Client: This site on the DUF4340 domain-containing protein from Runella mixes aromatic and aliphatic side chains with charged ones, across helices, strands and a loop. How does a nanobody cover the greasy parts while satisfying the polar groups among them?

Target sequence: MFSKSKNVAELAAQTSHVQILNPDFGDEILYIEGQPRDYRFDARNGTFKLGEEEILTDHNGQPLKSFTFQPLAWRIFTDTLFGREREETWAEIFFVDSENCLSVIMFNNSSVKELQKLIQPLFYKRKKLSEVVLTMTPESHENTKIKPKATYFIAKFKMEDAMPERIEAFGQYADCNRIYRLDTLTNGAIYHFVADCFYNALAEQEKEEPIIEEFKQAA

Starting nanobody, numbered sequentially rather than by an antibody scheme: EVQLVESGGGLVQPGGSLRLSCAASGFTVSKYYIAWFRQAPGKEREGVSGISLVLDFIYYADSVKGRFTISSDNAKNTVYLQMNSLRPEDTAVYYCARGVLRPGKVLDVENFDYWGKGTLVTVSS

Structure prediction before any mutation:
Amino acid sequence: MFSKSKNVAELAAQTSHVQILNPDFGDEILYIEGQPRDYRFDARNGTFKLGEEEILTDHNGQPLKSFTFQPLAWRIFTDTLFGREREETWAEIFFVDSENCLSVIMFNNSSVKELQKLIQPLFYKRKKLSEVVLTMTPESHENTKIKPKATYFIAKFKMEDAMPERIEAFGQYADCNRIYRLDTLTNGAIYHFVADCFYNALAEQEKEEPIIEEFKQAA
Amino acid sequence: EVQLVESGGGLVQPGGSLRLSCAASGFTVSKYYIAWFRQAPGKEREGVSGISLVLDFIYYADSVKGRFTISSDNAKNTVYLQMNSLRPEDTAVYYCARGVLRPGKVLDVENFDYWGKGTLVTVSS
Repeated sequence: MFSKSKNVAELAAQTSHVQILNPDFGDEILYIEGQPRDYRFDARNGTFKLGEEEILTDHNGQPLKSFTFQPLAWRIFTDTLFGREREETWAEIFFVDSENCLSVIMFNNSSVKELQKLIQPLFYKRKKLSEVVLTMTPESHENTKIKPKATYFIAKFKMEDAMPERIEAFGQYADCNRIYRLDTLTNGAIYHFVADCFYNALAEQEKEEPIIEEFKQAA
Repeated sequence: EVQLVESGGGLVQPGGSLRLSCAASGFTVSKYYIAWFRQAPGKEREGVSGISLVLDFIYYADSVKGRFTISSDNAKNTVYLQMNSLRPEDTAVYYCARGVLRPGKVLDVENFDYWGKGTLVTVSS
């Protein structure tokens, strides 16, 4: 069905024909909507993980000492996730990994505070986070106020300008795809910072199916 | 119910000072991005200043930087705008709003979903 007054359907068809390639490898970016590959920073051990158990290692089999990515979308939010009883502040950052898969890395609390230090300089320079490449490095700390003493890790960030070719390609990809992780979307999230291309699937569903306000306030 | 109520507006002479208050109910101000906007007669609503305690972020429009100070009192669930060295061009209705911080759009009205009714500030000799 085609009509000049229905530009949305025409744009969707044009979008579906666009092949978005990783400019470094020439391969198509792989993504199952709402199901990015799940990376995690393990603050207890200072390791980077794929999923719950796979510790990422270098070519010598040693745990990665740093993790480098170019963000496509992100949010910083406060929510109760993963069966925890307390609210925590989370960063959820989407990127394309070394296997050309749309991926997400999550971290919380003190590591979010370290990421926050980058936000204000970027705003004053009028730069998006997607215009930089971030390198995360674990930094060891001790909590000596408990017995026995506990070691924990905070992510530190270094940023560099992204290549213009990658900014353009990944920008086109983000425009053509609904970027989110479905299992971390809840109605209880308090959003603090959101990249423009982050897709809140629950908010879009709520607009189509009105929900009684009293029900939403019951917690 | 989420509500924002502004107060503290009034008539003041050039060079004078006023402190605006934004009292919030239905949510905790320290967990959200709160901003002040203003609208002069015949002009578009423009951003003045914003604060997020979670993000440790404070922003001022160039036109008020150095003269206005945004702050919060979490015990009173209230955000303030201290306005010093007021000028006739600061005359406007001032609004408090709650929203989300987005890249390159620090004070865009589109990112704010709850608004107060406003308080009038008139600066004239």

Consultant: CDR1 sits by target Ile190, CDR2 reaches the helix carrying Gln116 and Phe123, and CDR3 runs along the strand from Tyr191 to Val194. All structures and outcomes here are computed, not measured.

Client: Could Leu55→Phe/Tyr59→Trp/Leu101→Phe/Val106→Ile weaken the interaction? Leu55 rests against target Ile76, Gln116, Ile119 and His192, Tyr59 against Tyr124, Leu101 against Phe123 and Phe193, and Val106 against Phe123.

Consultant: Yes, the predicted weakening is large, and no reliable pose emerges. Enlarging four contact residues may overcrowd the interface, though none can be singled out.

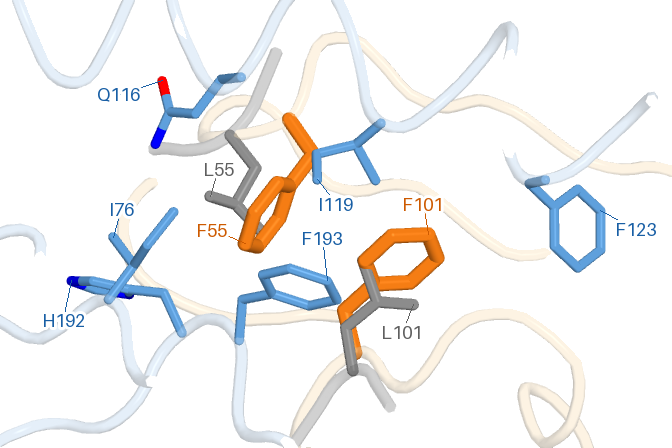
Leu55→Phe/Leu101→Phe near target Ile76, Phe123 and Phe193, with old side chains gray, new ones orange and target residues blue. These views use one predicted model apiece and draw its polar contacts as dashes; the discussion ignores those that don't recur across predictions.

Client: Does Leu55→Met/Leu101→Met, at two of those same positions, make a better or a worse binder?

Consultant: A better one, by prediction, so it becomes the baseline. Met55 trades target Ile119 for Phe193, while Met101 keeps leucine's packing and its backbone hydrogen bonds to His192 and Val194. Flexible, unbranched chains may settle more easily here, but the two substitutions share the credit.

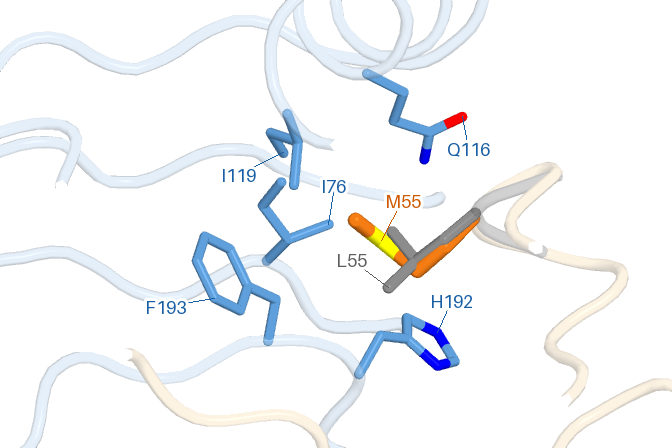
Leu55→Met among target Ile76, Gln116, Ile119, His192 and Phe193.

Client: If Met101→Phe were made alone, at that CDR3 contact with target Phe123 and Phe193, would binding suffer?

Consultant: Yes, it is predicted to suffer. The ring keeps Phe193 but loses Phe123, and the backbone bond to His192 goes. A rigid aromatic probably fits this space less well than an aliphatic chain.

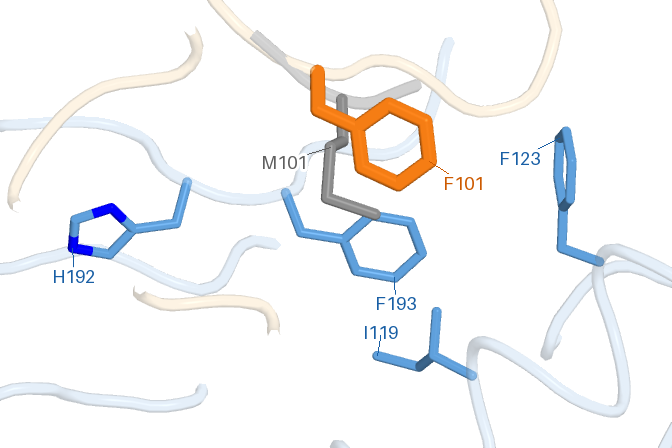
Met101→Phe beside target Ile119, Phe123, His192 and Phe193.

Client: Would Pro103→Gly compromise the hold? This CDR3 proline lies against target Trp74, Lys128, Phe193 and Ala195.

Consultant: Unlikely; the modelled hold tightens, and this mutant is the new baseline. Gly103 gives up that packing for a backbone hydrogen bond with target Val194, and binder Arg102 now touches Asp196. Glycine's free NH and flexibility plausibly help the loop meet the strand.

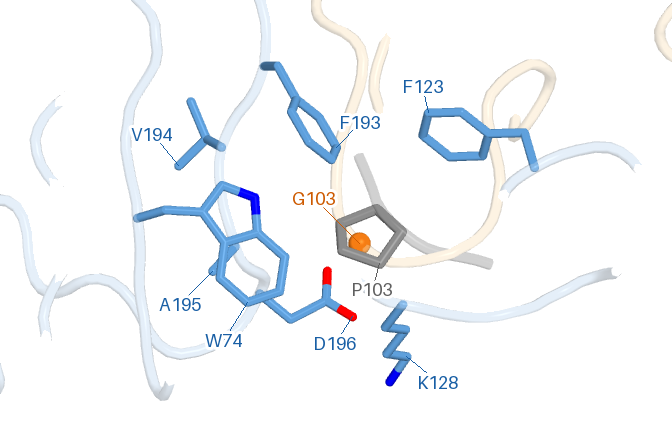
Pro103→Gly near target Trp74, Lys128, Phe193 and Val194.

Client: Could Lys31→Asn/Val54→Ile/Phe57→Ile/Met101→Leu weaken the interaction? Lys31 forms a salt bridge with target Glu87, Val54 meets Gln116 and His192, Phe57 covers Gln120 and Phe123, and Met101 touches Phe123 and Phe193.

Consultant: Unlikely; it is predicted to strengthen it, and all four carry forward. Asn31 lies against target Ile190 and His192, with a backbone hydrogen bond to the latter. Ile54 keeps His192, Ile57 keeps Phe123, and Leu101 keeps both phenylalanines. The pose shifts, costing Gly103 its bond but letting binder Ile58 and Tyr59 hydrogen-bond to target Tyr124 and Arg126. The gain may come from this overall reseating.

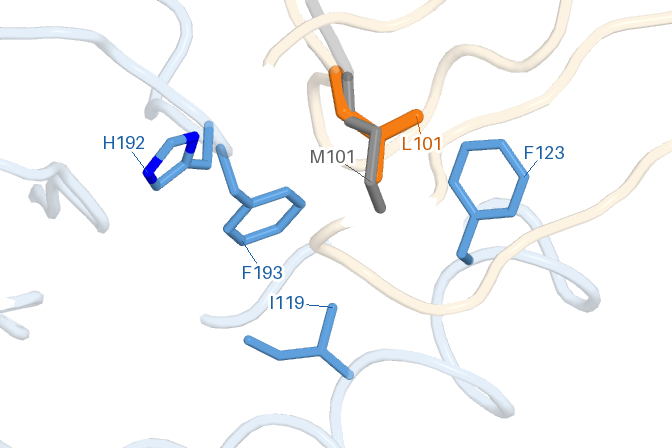
Met101→Leu beside target Ile119, Phe123, His192 and Phe193.

Client: Is Asn31→Ile/Val100→Leu/Leu101→Phe/Arg102→Ile better or worse? Besides the contacts of Asn31 and Leu101, Val100 touches target Tyr191 and Val194, and Arg102 pairs with Asp196 and leans on Tyr199.

Consultant: Much worse in the prediction, with no dependable pose. Isoleucine cannot form the salt bridge, and Phe101 has already fared poorly alone, so several causes are plausible.

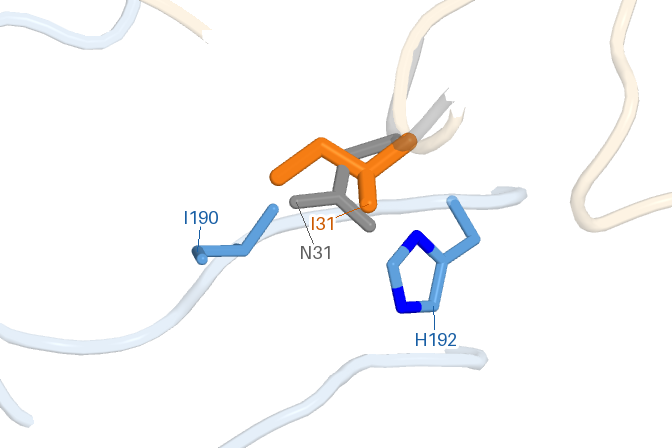
Asn31→Ile, laid onto the baseline pose, near target Ile190 and His192.

Client: With Ile54→Ser/Gly104→His, would binding suffer? Ile54 contacts target His192, while Gly104 only grazes Arg126, Lys127 and Lys128.

Consultant: Yes, computed binding suffers. Ser54 hydrogen-bonds to His192, and His104 reaches Phe123, Arg126 and Lys128. However, binder Leu101 loses Phe123 and Asn31 loses its packing, so the new contacts may come at the expense of more useful ones.

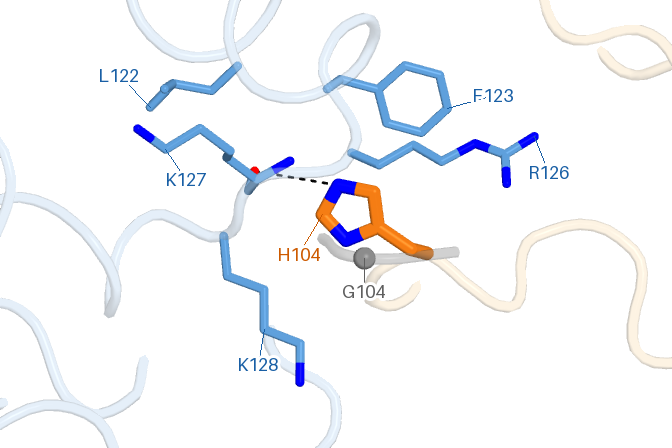
Gly104→His near target Phe123, Arg126, Lys127 and Lys128.

Client: Would Arg98→Phe compromise the hold? This CDR3 arginine has no lasting contact with the target.

Consultant: Unlikely; the predicted hold stays about the same, and the baseline stands. Phenylalanine finds no steady partner either, which probably explains the indifference, although binder Val100 picks up target Phe193.

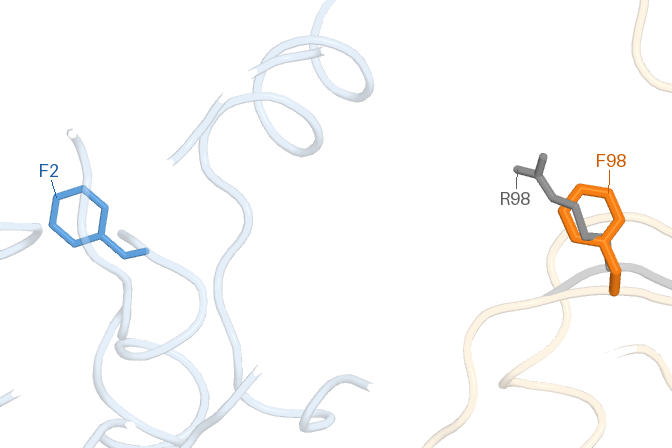
Arg98→Phe with target Phe2.

Client: Could Met55→Gln/Val100→Leu weaken the interaction? Met55 nestles among target Ile76, Gln116, Ile119, His192 and Phe193, and Val100 sits on Tyr191 and Val194.

Consultant: Yes, severely in the model, which finds no convincing pose. Burying a polar amide in that largely greasy pocket is probably costly, but Leu100 appears in another much poorer mutant and may contribute.

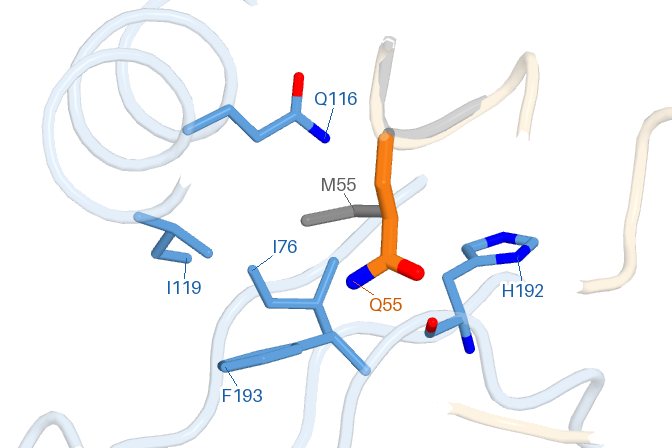
Met55→Gln, laid onto the baseline pose, among target Ile76, Ile119, His192 and Phe193.

Client: Does Asp56→Gln make a better or a worse binder? This CDR2 aspartate just brushes target Gln120.

Consultant: A far worse one is predicted, without a trustworthy pose. So faint a contact does not explain that. Aspartate might support the CDR2 turn, or its charge might matter.

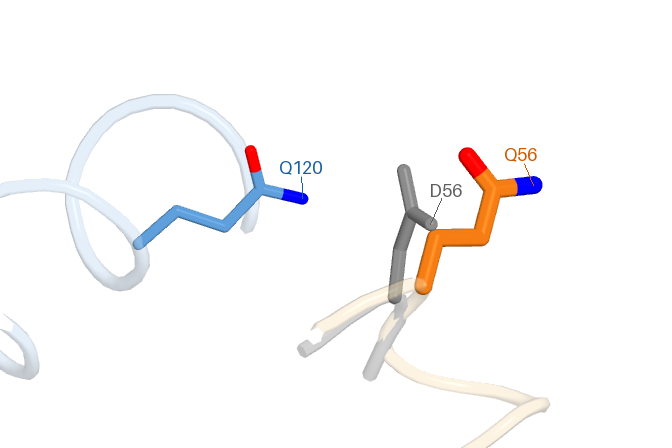
Asp56→Gln, laid onto the baseline pose, near target Gln120.

Client: If Ile57→Asp were made, where the binder leans on target Phe123, would binding suffer?

Consultant: Yes, expected binding drops sharply, and no pose is well supported. A carboxylate would likely shed water with little in return against an aromatic ring, whereas isoleucine and the original phenylalanine both offer nonpolar surface.

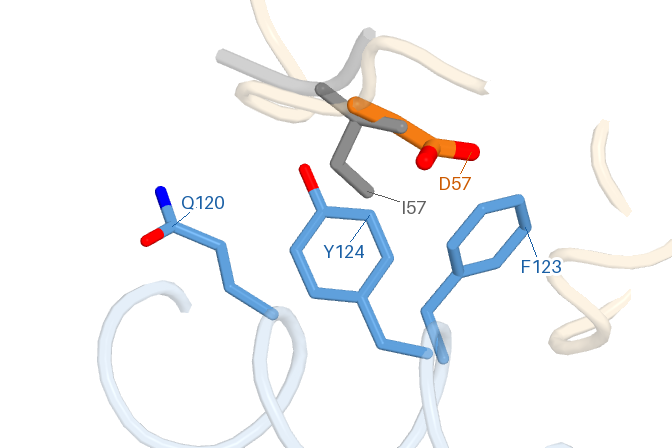
Ile57→Asp, laid onto the baseline pose, near target Gln120, Phe123 and Tyr124.

Client: Would Lys105→Asn/Phe112→Val compromise the hold? These CDR3 residues only skim target Phe123 and Tyr199, respectively.

Consultant: Yes, the model has it loosening. Neither replacement keeps a steady contact, binder Arg102 loses its salt bridge to Asp196, and Asn31 loses its packing. The original residues may help by shaping the loop.

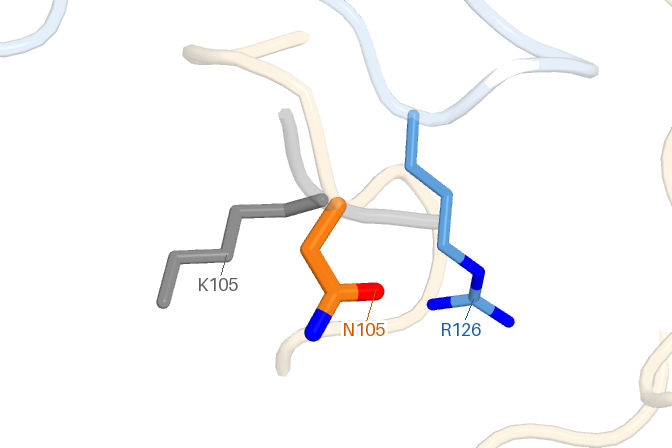
Lys105→Asn near target Arg126.

Client: Could Ile54→Tyr/Ile57→Val/Tyr59→Glu/Arg102→Lys weaken the interaction? In order, the present residues engage target His192, Phe123, Arg126, and Asp196 with Tyr199.

Consultant: Yes, the predicted loss is large. In a shifted pose, Tyr54 adds target Thr89 and Gln116, Val57 keeps Phe123, and Glu59 forms a salt bridge with Arg126. Lys102, though, hardly reaches Asp196. The new pairing may not repay the lost one, but the four effects cannot be separated.

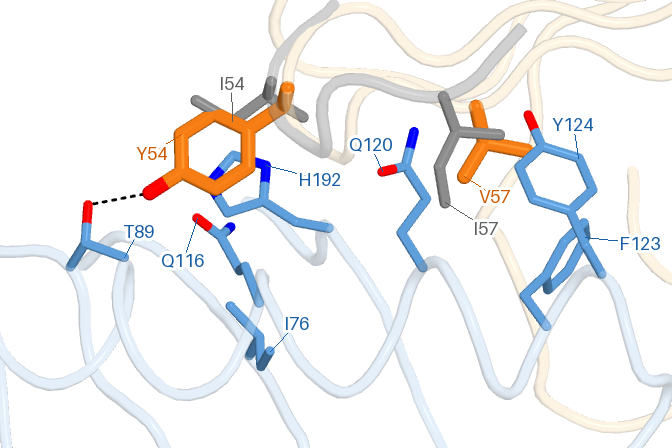
Ile54→Tyr/Ile57→Val near target Thr89, Gln116, Phe123 and His192.

Client: Is Glu110→Leu/Phe112→Val better or worse? Glu110 has a backbone hydrogen bond with target Tyr199, which Phe112 lightly touches.

Consultant: Far worse, as modelled. Neither new residue holds the target, binder Tyr59 loses Arg126, and Asn31 loses its packing, though Gly103 regains its bond to Val194. Such distant changes suggest that this end of CDR3 helps position the whole binding surface.

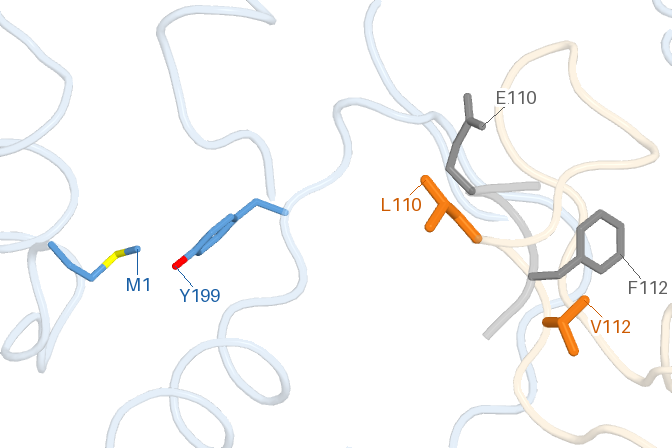
Glu110→Leu/Phe112→Val near target Met1 and Tyr199.

Client: With Ile54→Asn alone, at the contact with target His192, would binding suffer?

Consultant: No, it is predicted to hold steady, and the baseline keeps isoleucine. Asn54 still lies against His192 and adds a hydrogen bond, which perhaps just offsets the cost of taking an amide out of water.

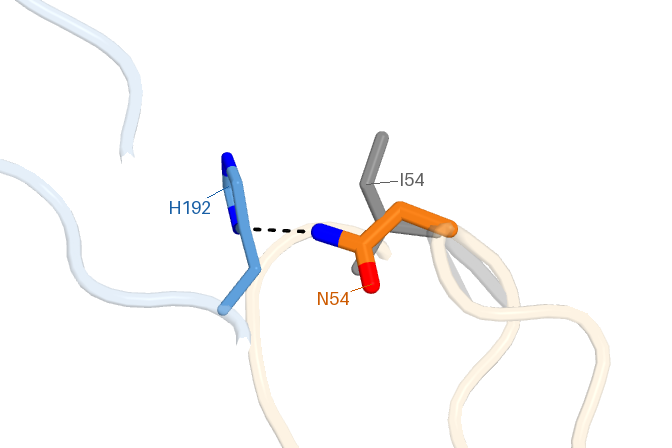
Ile54→Asn beside target His192.

Client: Would Tyr33→Arg compromise the hold? This CDR1 tyrosine makes only glancing contact with target Phe123.

Consultant: Yes, greatly by prediction, leaving no credible pose. The contacts offer little explanation. The ring may brace neighboring binder loops, or a positive charge may be unwelcome beside this hydrophobic patch.

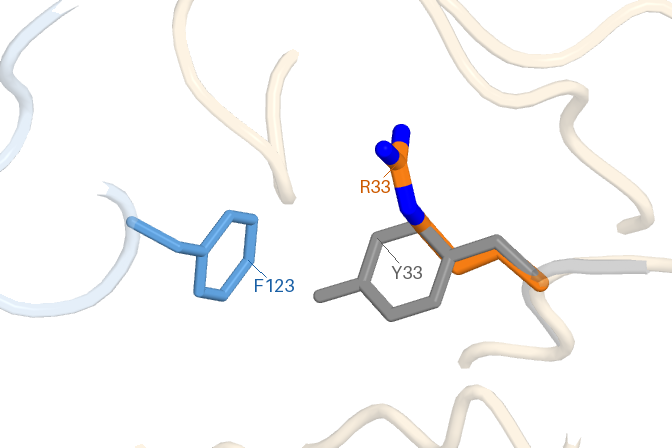
Tyr33→Arg, laid onto the baseline pose, near target Phe123.

Client: Could Ile58→Arg/Tyr59→Ala/Arg98→Asn/Leu101→Tyr weaken the interaction? Ile58 and Tyr59 hydrogen-bond to target Tyr124 and Arg126, Arg98 has no steady partner, and Leu101 touches Phe123 and Phe193.

Consultant: Yes, the computed weakening is large. The pose moves and both hydrogen bonds vanish, with Arg58 grazing Phe123, Ala59 resting on it and Asn98 unengaged. Tyr101 adds Ile119, but binder Met55 loses Ile76. The lost bonds and a bulky ring at 101 could each contribute.

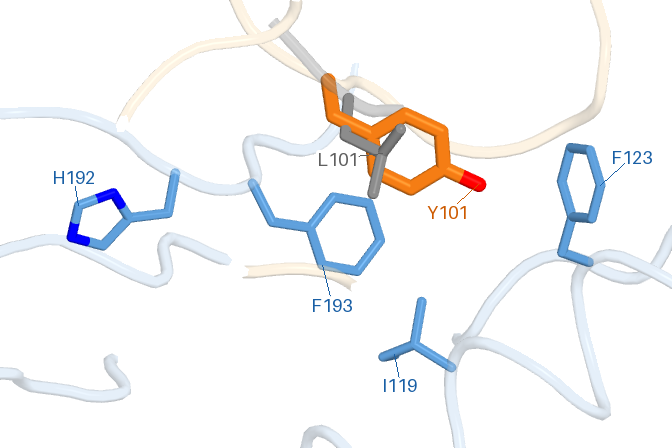
Leu101→Tyr beside target Ile119, Phe123, His192 and Phe193.

Client: Which design comes out best overall?

Consultant: The one carrying Lys31→Asn/Val54→Ile/Leu55→Met/Phe57→Ile/Pro103→Gly, with position 101 back at leucine. It is predicted to bind far better than the start, with a confidently modelled interface.

Final sequence: EVQLVESGGGLVQPGGSLRLSCAASGFTVSNYYIAWFRQAPGKEREGVSGISLIMDIIYYADSVKGRFTISSDNAKNTVYLQMNSLRPEDTAVYYCARGVLRGGKVLDVENFDYWGKGTLVTVSS

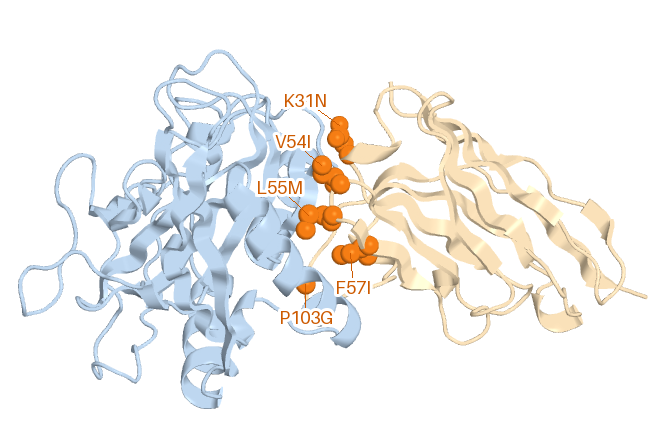
The whole final complex, with the target pale blue, the binder pale orange and side chains that differ from the start as orange spheres.

Client: What does this target want from a binder?

Consultant: The predictions favor an aliphatic center: Met55 in the pocket by target Ile76, Ile119 and Phe193, Ile57 on Phe123, Leu101 against Phe123 and Phe193, and Val100 on the strand. They prefer glycine to proline at binder position 103. Around that center, the best design pairs binder Asn31 with target His192, Tyr59 with Arg126 and Arg102 with Asp196, and makes backbone bonds to Tyr124, Val194 and Tyr199. Position 54 accepts isoleucine or asparagine, and 98 tolerates phenylalanine.

They argue against an aromatic at 101, a carboxylate at 57 and, less certainly, a polar residue at 55. They also favor keeping Tyr33, Asp56 and, on evidence from paired substitutions, Glu110 and Phe112, since a residue with little direct contact can still matter to the modelled fit.